The starting design is a 72-residue minibinder that lies against endoribonuclease YbeY from Bacillota mainly through its second helix, with some help from its first. All structures and effects on binding here are a prediction model's presumably reasonable guesses, and none has been measured.

Target sequence: MTVTIENEYIPEYKEDMPALDYQKVAEDVLSGFLDATQCPYEAEVNILITGNDAIREINREQRGIDSITDVLSFPLHEYSQPAAFDELDEDSFDDFDPESGELLLGDIVLCLPRIREQAVMYGHSFLREYAFLIVHSLLHLVGYDHMSRADEERMTAMQDTIMNDLGITREGGKEKQL

Starting design: KFKEILVLNNGKKVTITVDPEDYNVDDPEEFLEDLYEVADELAEENGADEEDTKRLKKAAYRIFLRVRLALQ

The binder's first helix rests on target F93 and P98. Its second sets Y61, L65 and L69 against a patch that includes target L76, F93 and L104, while binder K58, R62 and R68 pair with the surrounding acidic side chains. Changes always refer to the binder.

The first candidate is K58N + Y61K + R68N. Binder K58 pairs with target E44, D97 and E102, the ring of Y61 nestles into the target's F93–P98 loop, and R68 pairs with target D94. In the model, the combination appears to impair binding severely, and the binder cannot be placed reliably. Losing salt bridges and an aromatic contact together is probably too much, though no single change can be blamed.

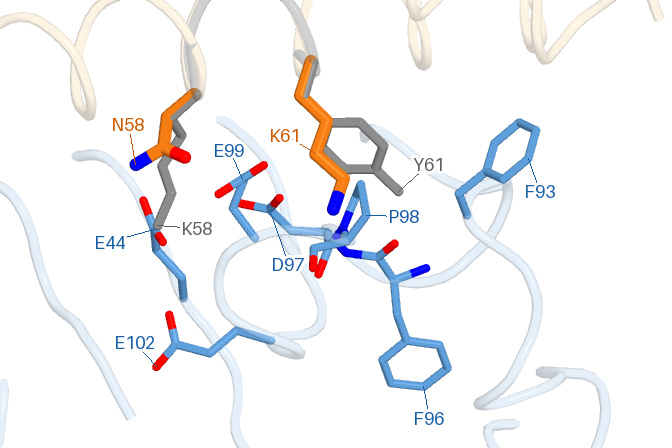
Y61K and K58N laid onto the earlier pose near target E44, F93 and D97, with old side chains gray, new ones orange and target residues blue. Dashes in these pictures mark polar contacts in a single prediction; the text goes by what most predictions agree on, which may be fewer bonds.

Next is Y36H + R62Y + L69V, replacing residues that touch target P98, L104 and D107, and L76 and E78, respectively. The set compromises predicted affinity. The binder adopts a different pose, with H36 at target E152, Y62 against target D70, F132 and H136, and V69 against target R128 and F132. The move suggests that the original site no longer suits this face.

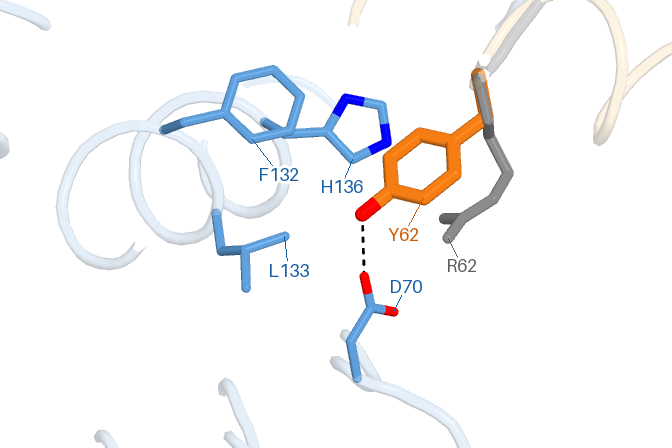
R62Y near target D70, F132 and H136, with the old binder laid onto the new pose.

R68K shortens the side chain that pairs with target D94. Carrying it, the design is predicted to bind more strongly than the start. The lysine lies against target D94, hydrogen-bonds to its backbone and forms a salt bridge with neighboring D95. It may simply fit this acidic loop better, and it is carried forward.

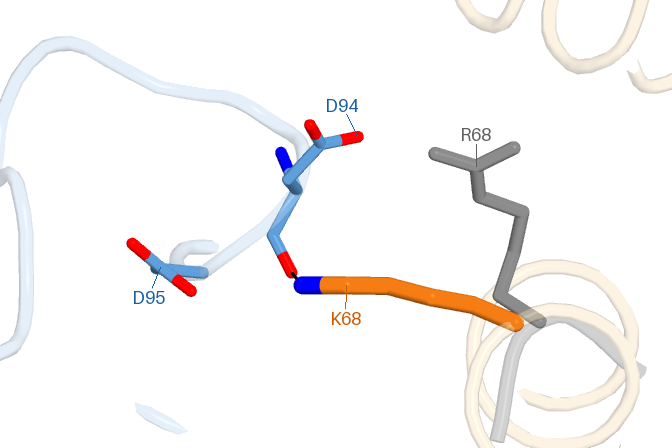
R68K beside target D94 and D95.

K68W exchanges that lysine, with its hold on target D94 and D95, for a large aromatic. Against the best design so far, computed affinity stays near baseline. The tryptophan hydrogen-bonds to target D94 and the pose shifts: the first helix leaves target F93, while binder K3 and I5 reach target E61 and L48. Binder E4 also approaches the like-charged target D107. Gains and losses plausibly cancel, and the lysine stays.

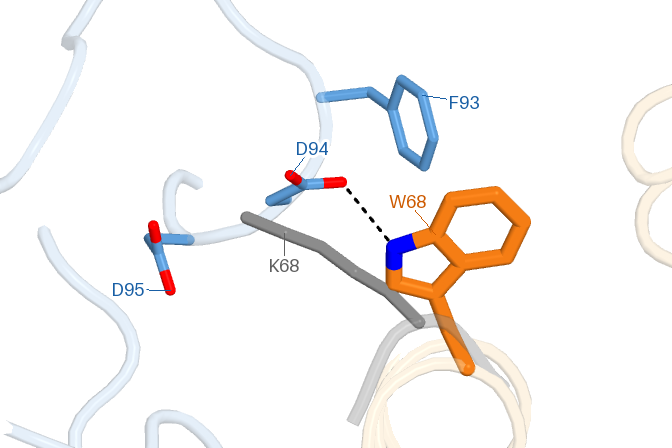
K68W beside target F93, D94 and D95.

E4A removes a glutamate on the binder's first strand that makes no lasting contact with the target. As modeled, it appears to enhance binding, and it is kept. The alanine has no regular partner either, but the pose shifts so that binder K3, I5 and L6 meet target E61, L48 and E6, while binder P28 and E29 release target F93. Removing a negative charge may let the strand settle against an acidic surface, as the previous candidate's approach to target D107 suggests.

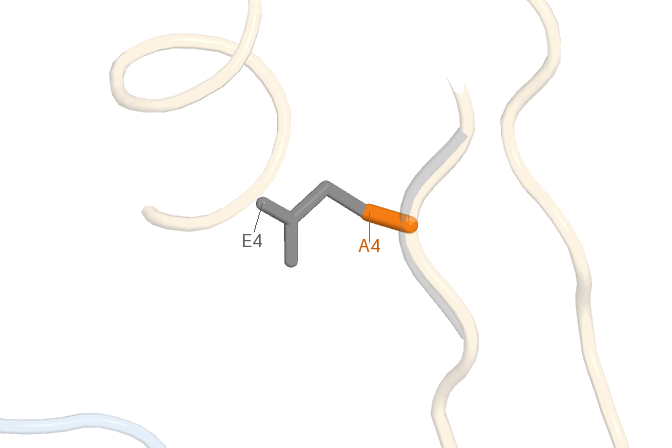
E4A, with the old binder laid onto the new pose and no target residue close enough to draw.

V67I enlarges a second-helix residue that does not consistently touch the target. The change spares predicted affinity without improving it. Isoleucine finds no partner either, which probably explains the indifference, and valine is retained.

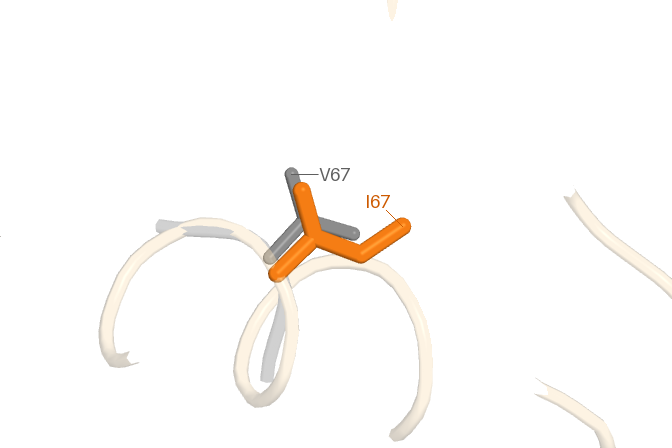
V67I, with no target residue close enough to draw.

K1H alters the binder's N-terminal residue, which only grazes target Q62. With histidine there, the design is expected to bind about as well as the best so far. A backbone hydrogen bond to target Q62 appears, but at a presumably mobile chain end it may be worth little. The change is not kept.

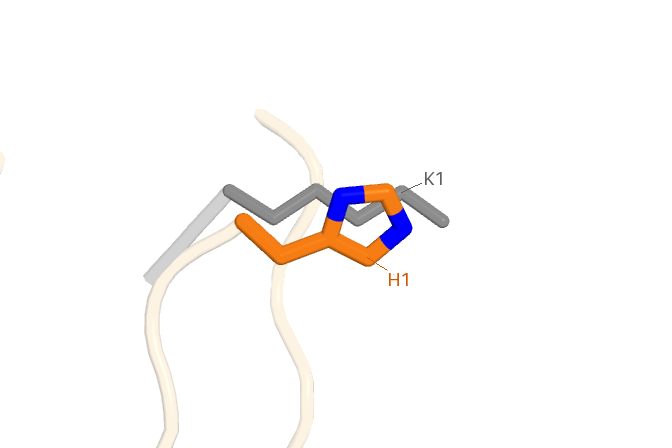
K1H, with no target residue near enough to be shown.

V7T + K58R + L69R spans strand and helix. Binder V7 makes a backbone hydrogen bond to target E6 and leans on E8 nearby, K58 pairs with target E44 and D97, and L69 covers target L76, H77 and E78. Relative to the best design so far, the set sharply lowers computed affinity, and no dependable pose emerges. Making hydrophobic contacts polar is a plausible cause, but the changes cannot be separated here.

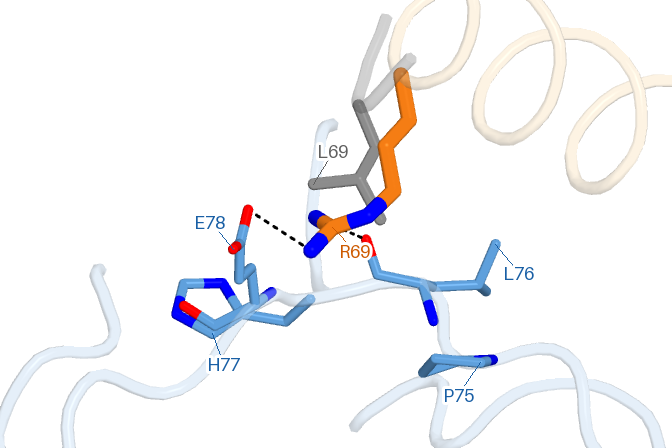
L69R beside target P75, L76, H77 and E78.

R62H replaces an arginine that now hydrogen-bonds to target N46, touches target L76 and pairs with target D107. In the model it appears to impair binding badly, leaving no trustworthy placement. Histidine is shorter and mostly uncharged, so it probably supplies neither the reach nor the charge this polar site favors.

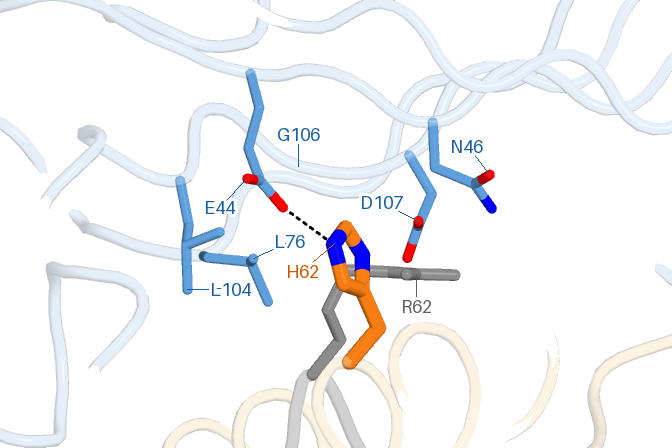
R62H among target N46, L76 and D107.

R55L removes the binder's salt bridge to target E6. This change heavily compromises predicted affinity, and the model cannot settle on a pose. Leucine is comfortable in a helix but offers a carboxylate no charge partner. Since target E6 also meets the binder's first strand, the bridge may help secure helix and strand together.

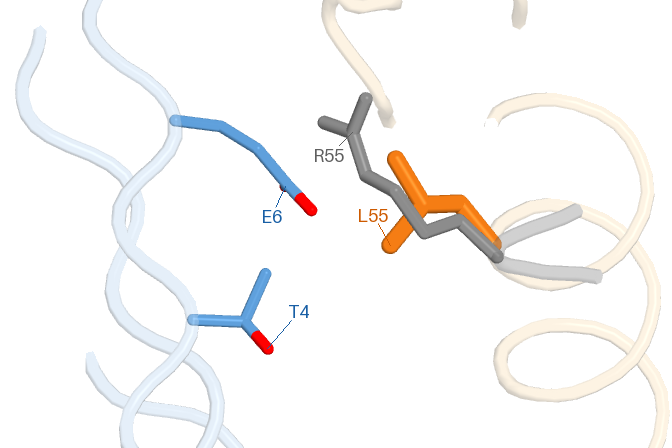
R55L near target T4 and E6.

V7T now comes alone, at the valine that contacts target E6 and E8. Carrying it, the design is predicted to be a far weaker binder than the best so far. The backbone hydrogen bond to target E6 survives, but the packing against target E8 is lost. Threonine has nearly valine's shape, so the likely cost is a hydroxyl where a methyl was. This change could by itself account for the loss with V7T + K58R + L69R.

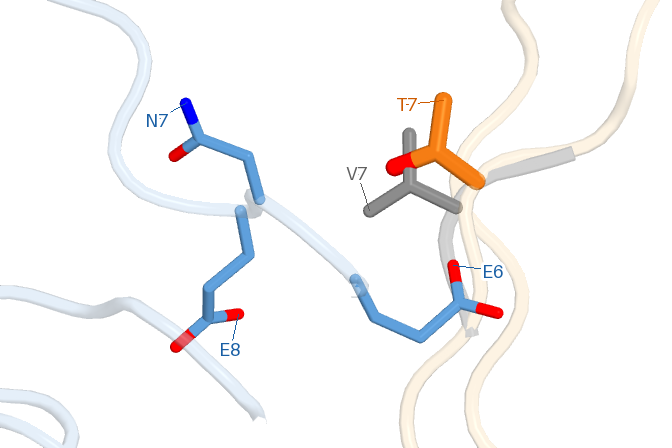
V7T alongside target E6, N7 and E8.

In K3L + Y61L + V67I, the outgoing K3 pairs with target E61, Y61 hydrogen-bonds to the target's F93 backbone and rests on its P98 and L104, and V67 has no regular partner. With the best design so far as baseline, the set raises computed affinity, and all three changes are carried forward. Binder L3 brushes target I58 and Q62, L61 keeps only target L104, and I67 remains free. Binder K1 gains a backbone hydrogen bond to target Q62, while R62 leaves target L76. These sparser contacts do not explain the gain. V67I was neutral alone, which hints at the leucines, but neither is isolated.

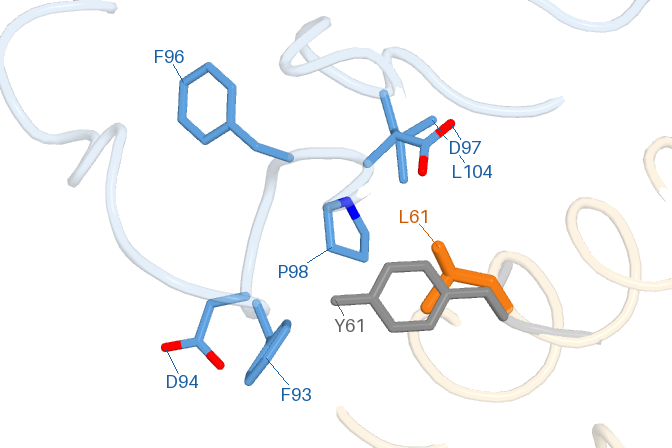
Y61L near target F93, P98 and L104.

L69F puts a ring where leucine covers target L76, H77 and E78. The modeled change appears to impair binding. Phenylalanine keeps those neighbors and adds target P75, while binder L3 gains target I58 and K1 loses its bond to target Q62. The extra bulk may nudge the binder out of its best fit, so touching more is not necessarily better.

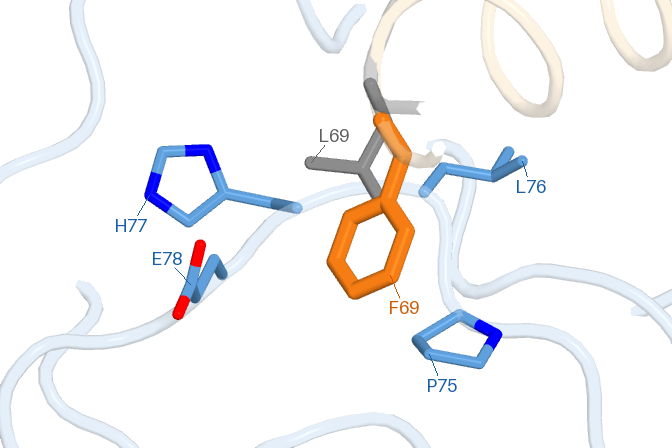
L69F against target P75, L76, H77 and E78.

L65I moves the branch point of a side chain lying on target L76 and D94. It leaves predicted affinity essentially intact. Isoleucine holds target L76 but releases D94, and binder R62 regains its contact with target L76. That looks like an even trade, and leucine stays.

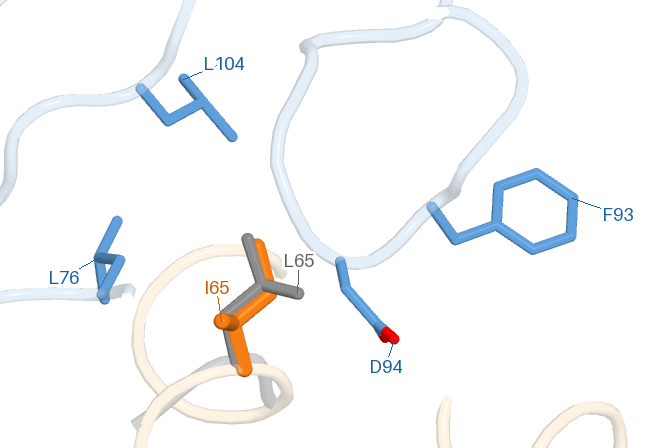
L65I near target L76, F93 and D94.

R62Y, this time alone, replaces the arginine engaged with target N46 and D107. The resulting design is expected to bind much more weakly than the best so far. Tyrosine hydrogen-bonds to target E44 and spreads over target L76, L104, G106 and D107, but the salt bridge and the bond to target N46 are gone. As with histidine, the missing charge is a likely reason.

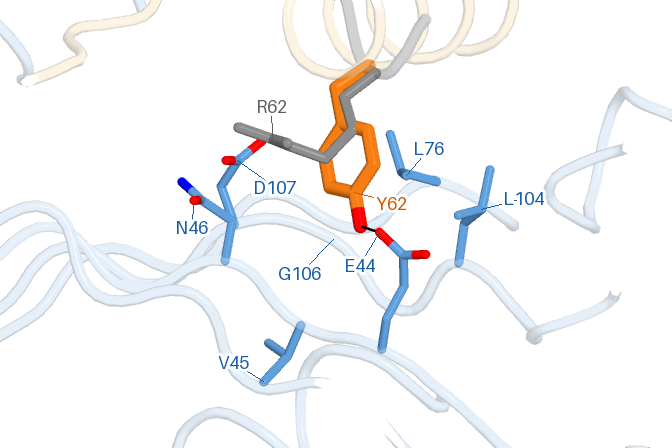
R62Y among target E44, N46, L104 and D107.

K1L changes the terminal residue whose backbone bonds to target Q62. Computed affinity stays about level with the best design so far. The leucine only skims target E61 and Q62, while binder L3 settles onto the latter. The terminal side chain again seems to matter little, and lysine is retained.

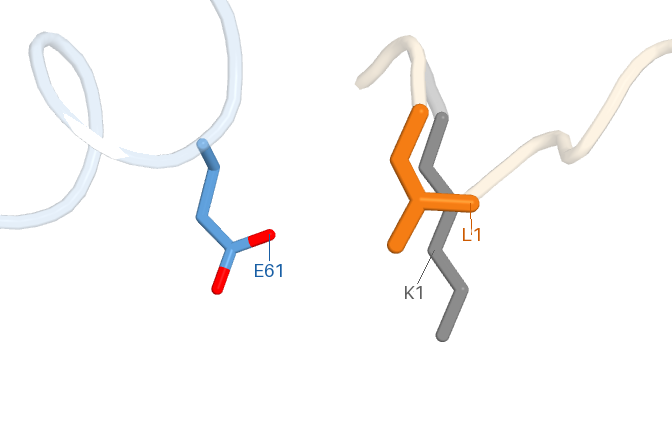
K1L near target E61.

K58R + R62S + Q72I alters the lysine paired with target E44 and D97, the arginine at target N46 and D107, and a terminal glutamine in glancing contact with target E78. Together they severely compromise predicted affinity, and no convincing pose is found. Given the other replacements of binder R62, serine is the natural suspect, although the accompanying changes may contribute.

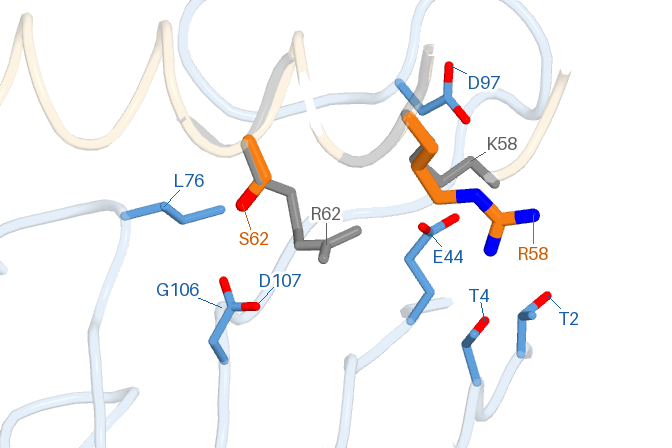
K58R and R62S laid onto the earlier pose near target E44, D97 and D107.

R66M replaces an arginine that hydrogen-bonds to target Q62 and lies across target F74 and L76. Carrying it, the design is predicted to bind much like the best so far. Methionine keeps the hydrophobic contacts and adds target D107. Binder L3 meets target I58 and takes over from K1 the backbone bond to target Q62. Position 66 seems to depend more on a long nonpolar stem than on charge, but with no gain, arginine stays.

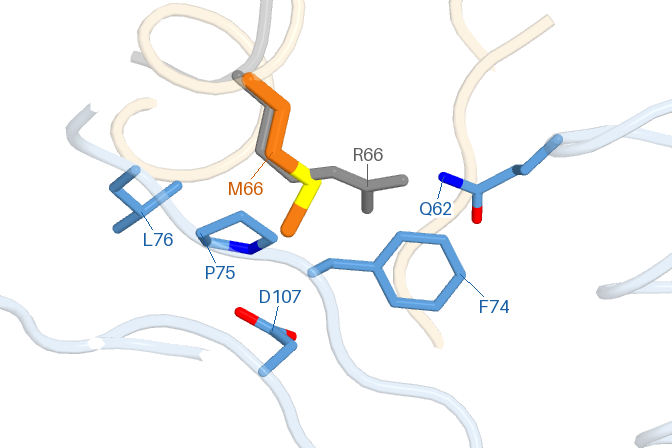
R66M near target Q62, F74, L76 and D107.

The best design overall carries K3L + E4A + Y61L + V67I + R68K. It is predicted to bind far better than the start, with a confidently modeled interface.

Final design: KFLAILVLNNGKKVTITVDPEDYNVDDPEEFLEDLYEVADELAEENGADEEDTKRLKKAALRIFLRIKLALQ

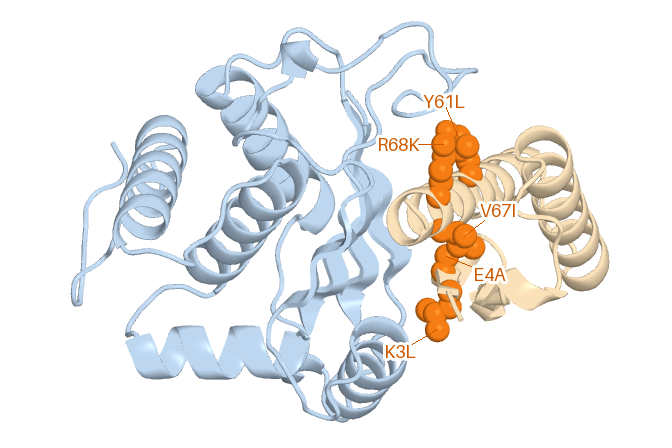
The whole final complex, with the target pale blue, the binder pale orange and side chains that differ from the start as orange spheres.

Against this target, the predictions favor a helix that surrounds modest hydrophobic contacts with well-placed positive charges. Binder R55 meets target E6, and binder R62 meets target N46 and D107; these arginines have the clearest support. Binder K58 pairs with target E44 and D97, though it is never changed alone, and lysine is preferred to arginine at binder position 68, beside target D94. Aliphatic side chains at binder positions 61, 65 and 69 cover target L104 and L76, while position 66 accepts arginine or methionine over target F74.

The binder's first strand supplies the other part of the interface, with I5, L6 and V7 against target E6, E8 and L48, supported by a salt bridge from binder K13 to target E8. Binder positions 1 and 67 tolerate the changes tried. What the predictions disfavor in the binder is an acidic side chain at 4, a polar substitute for valine at 7, an aromatic ring at 69, and giving up the arginine at 55 or 62.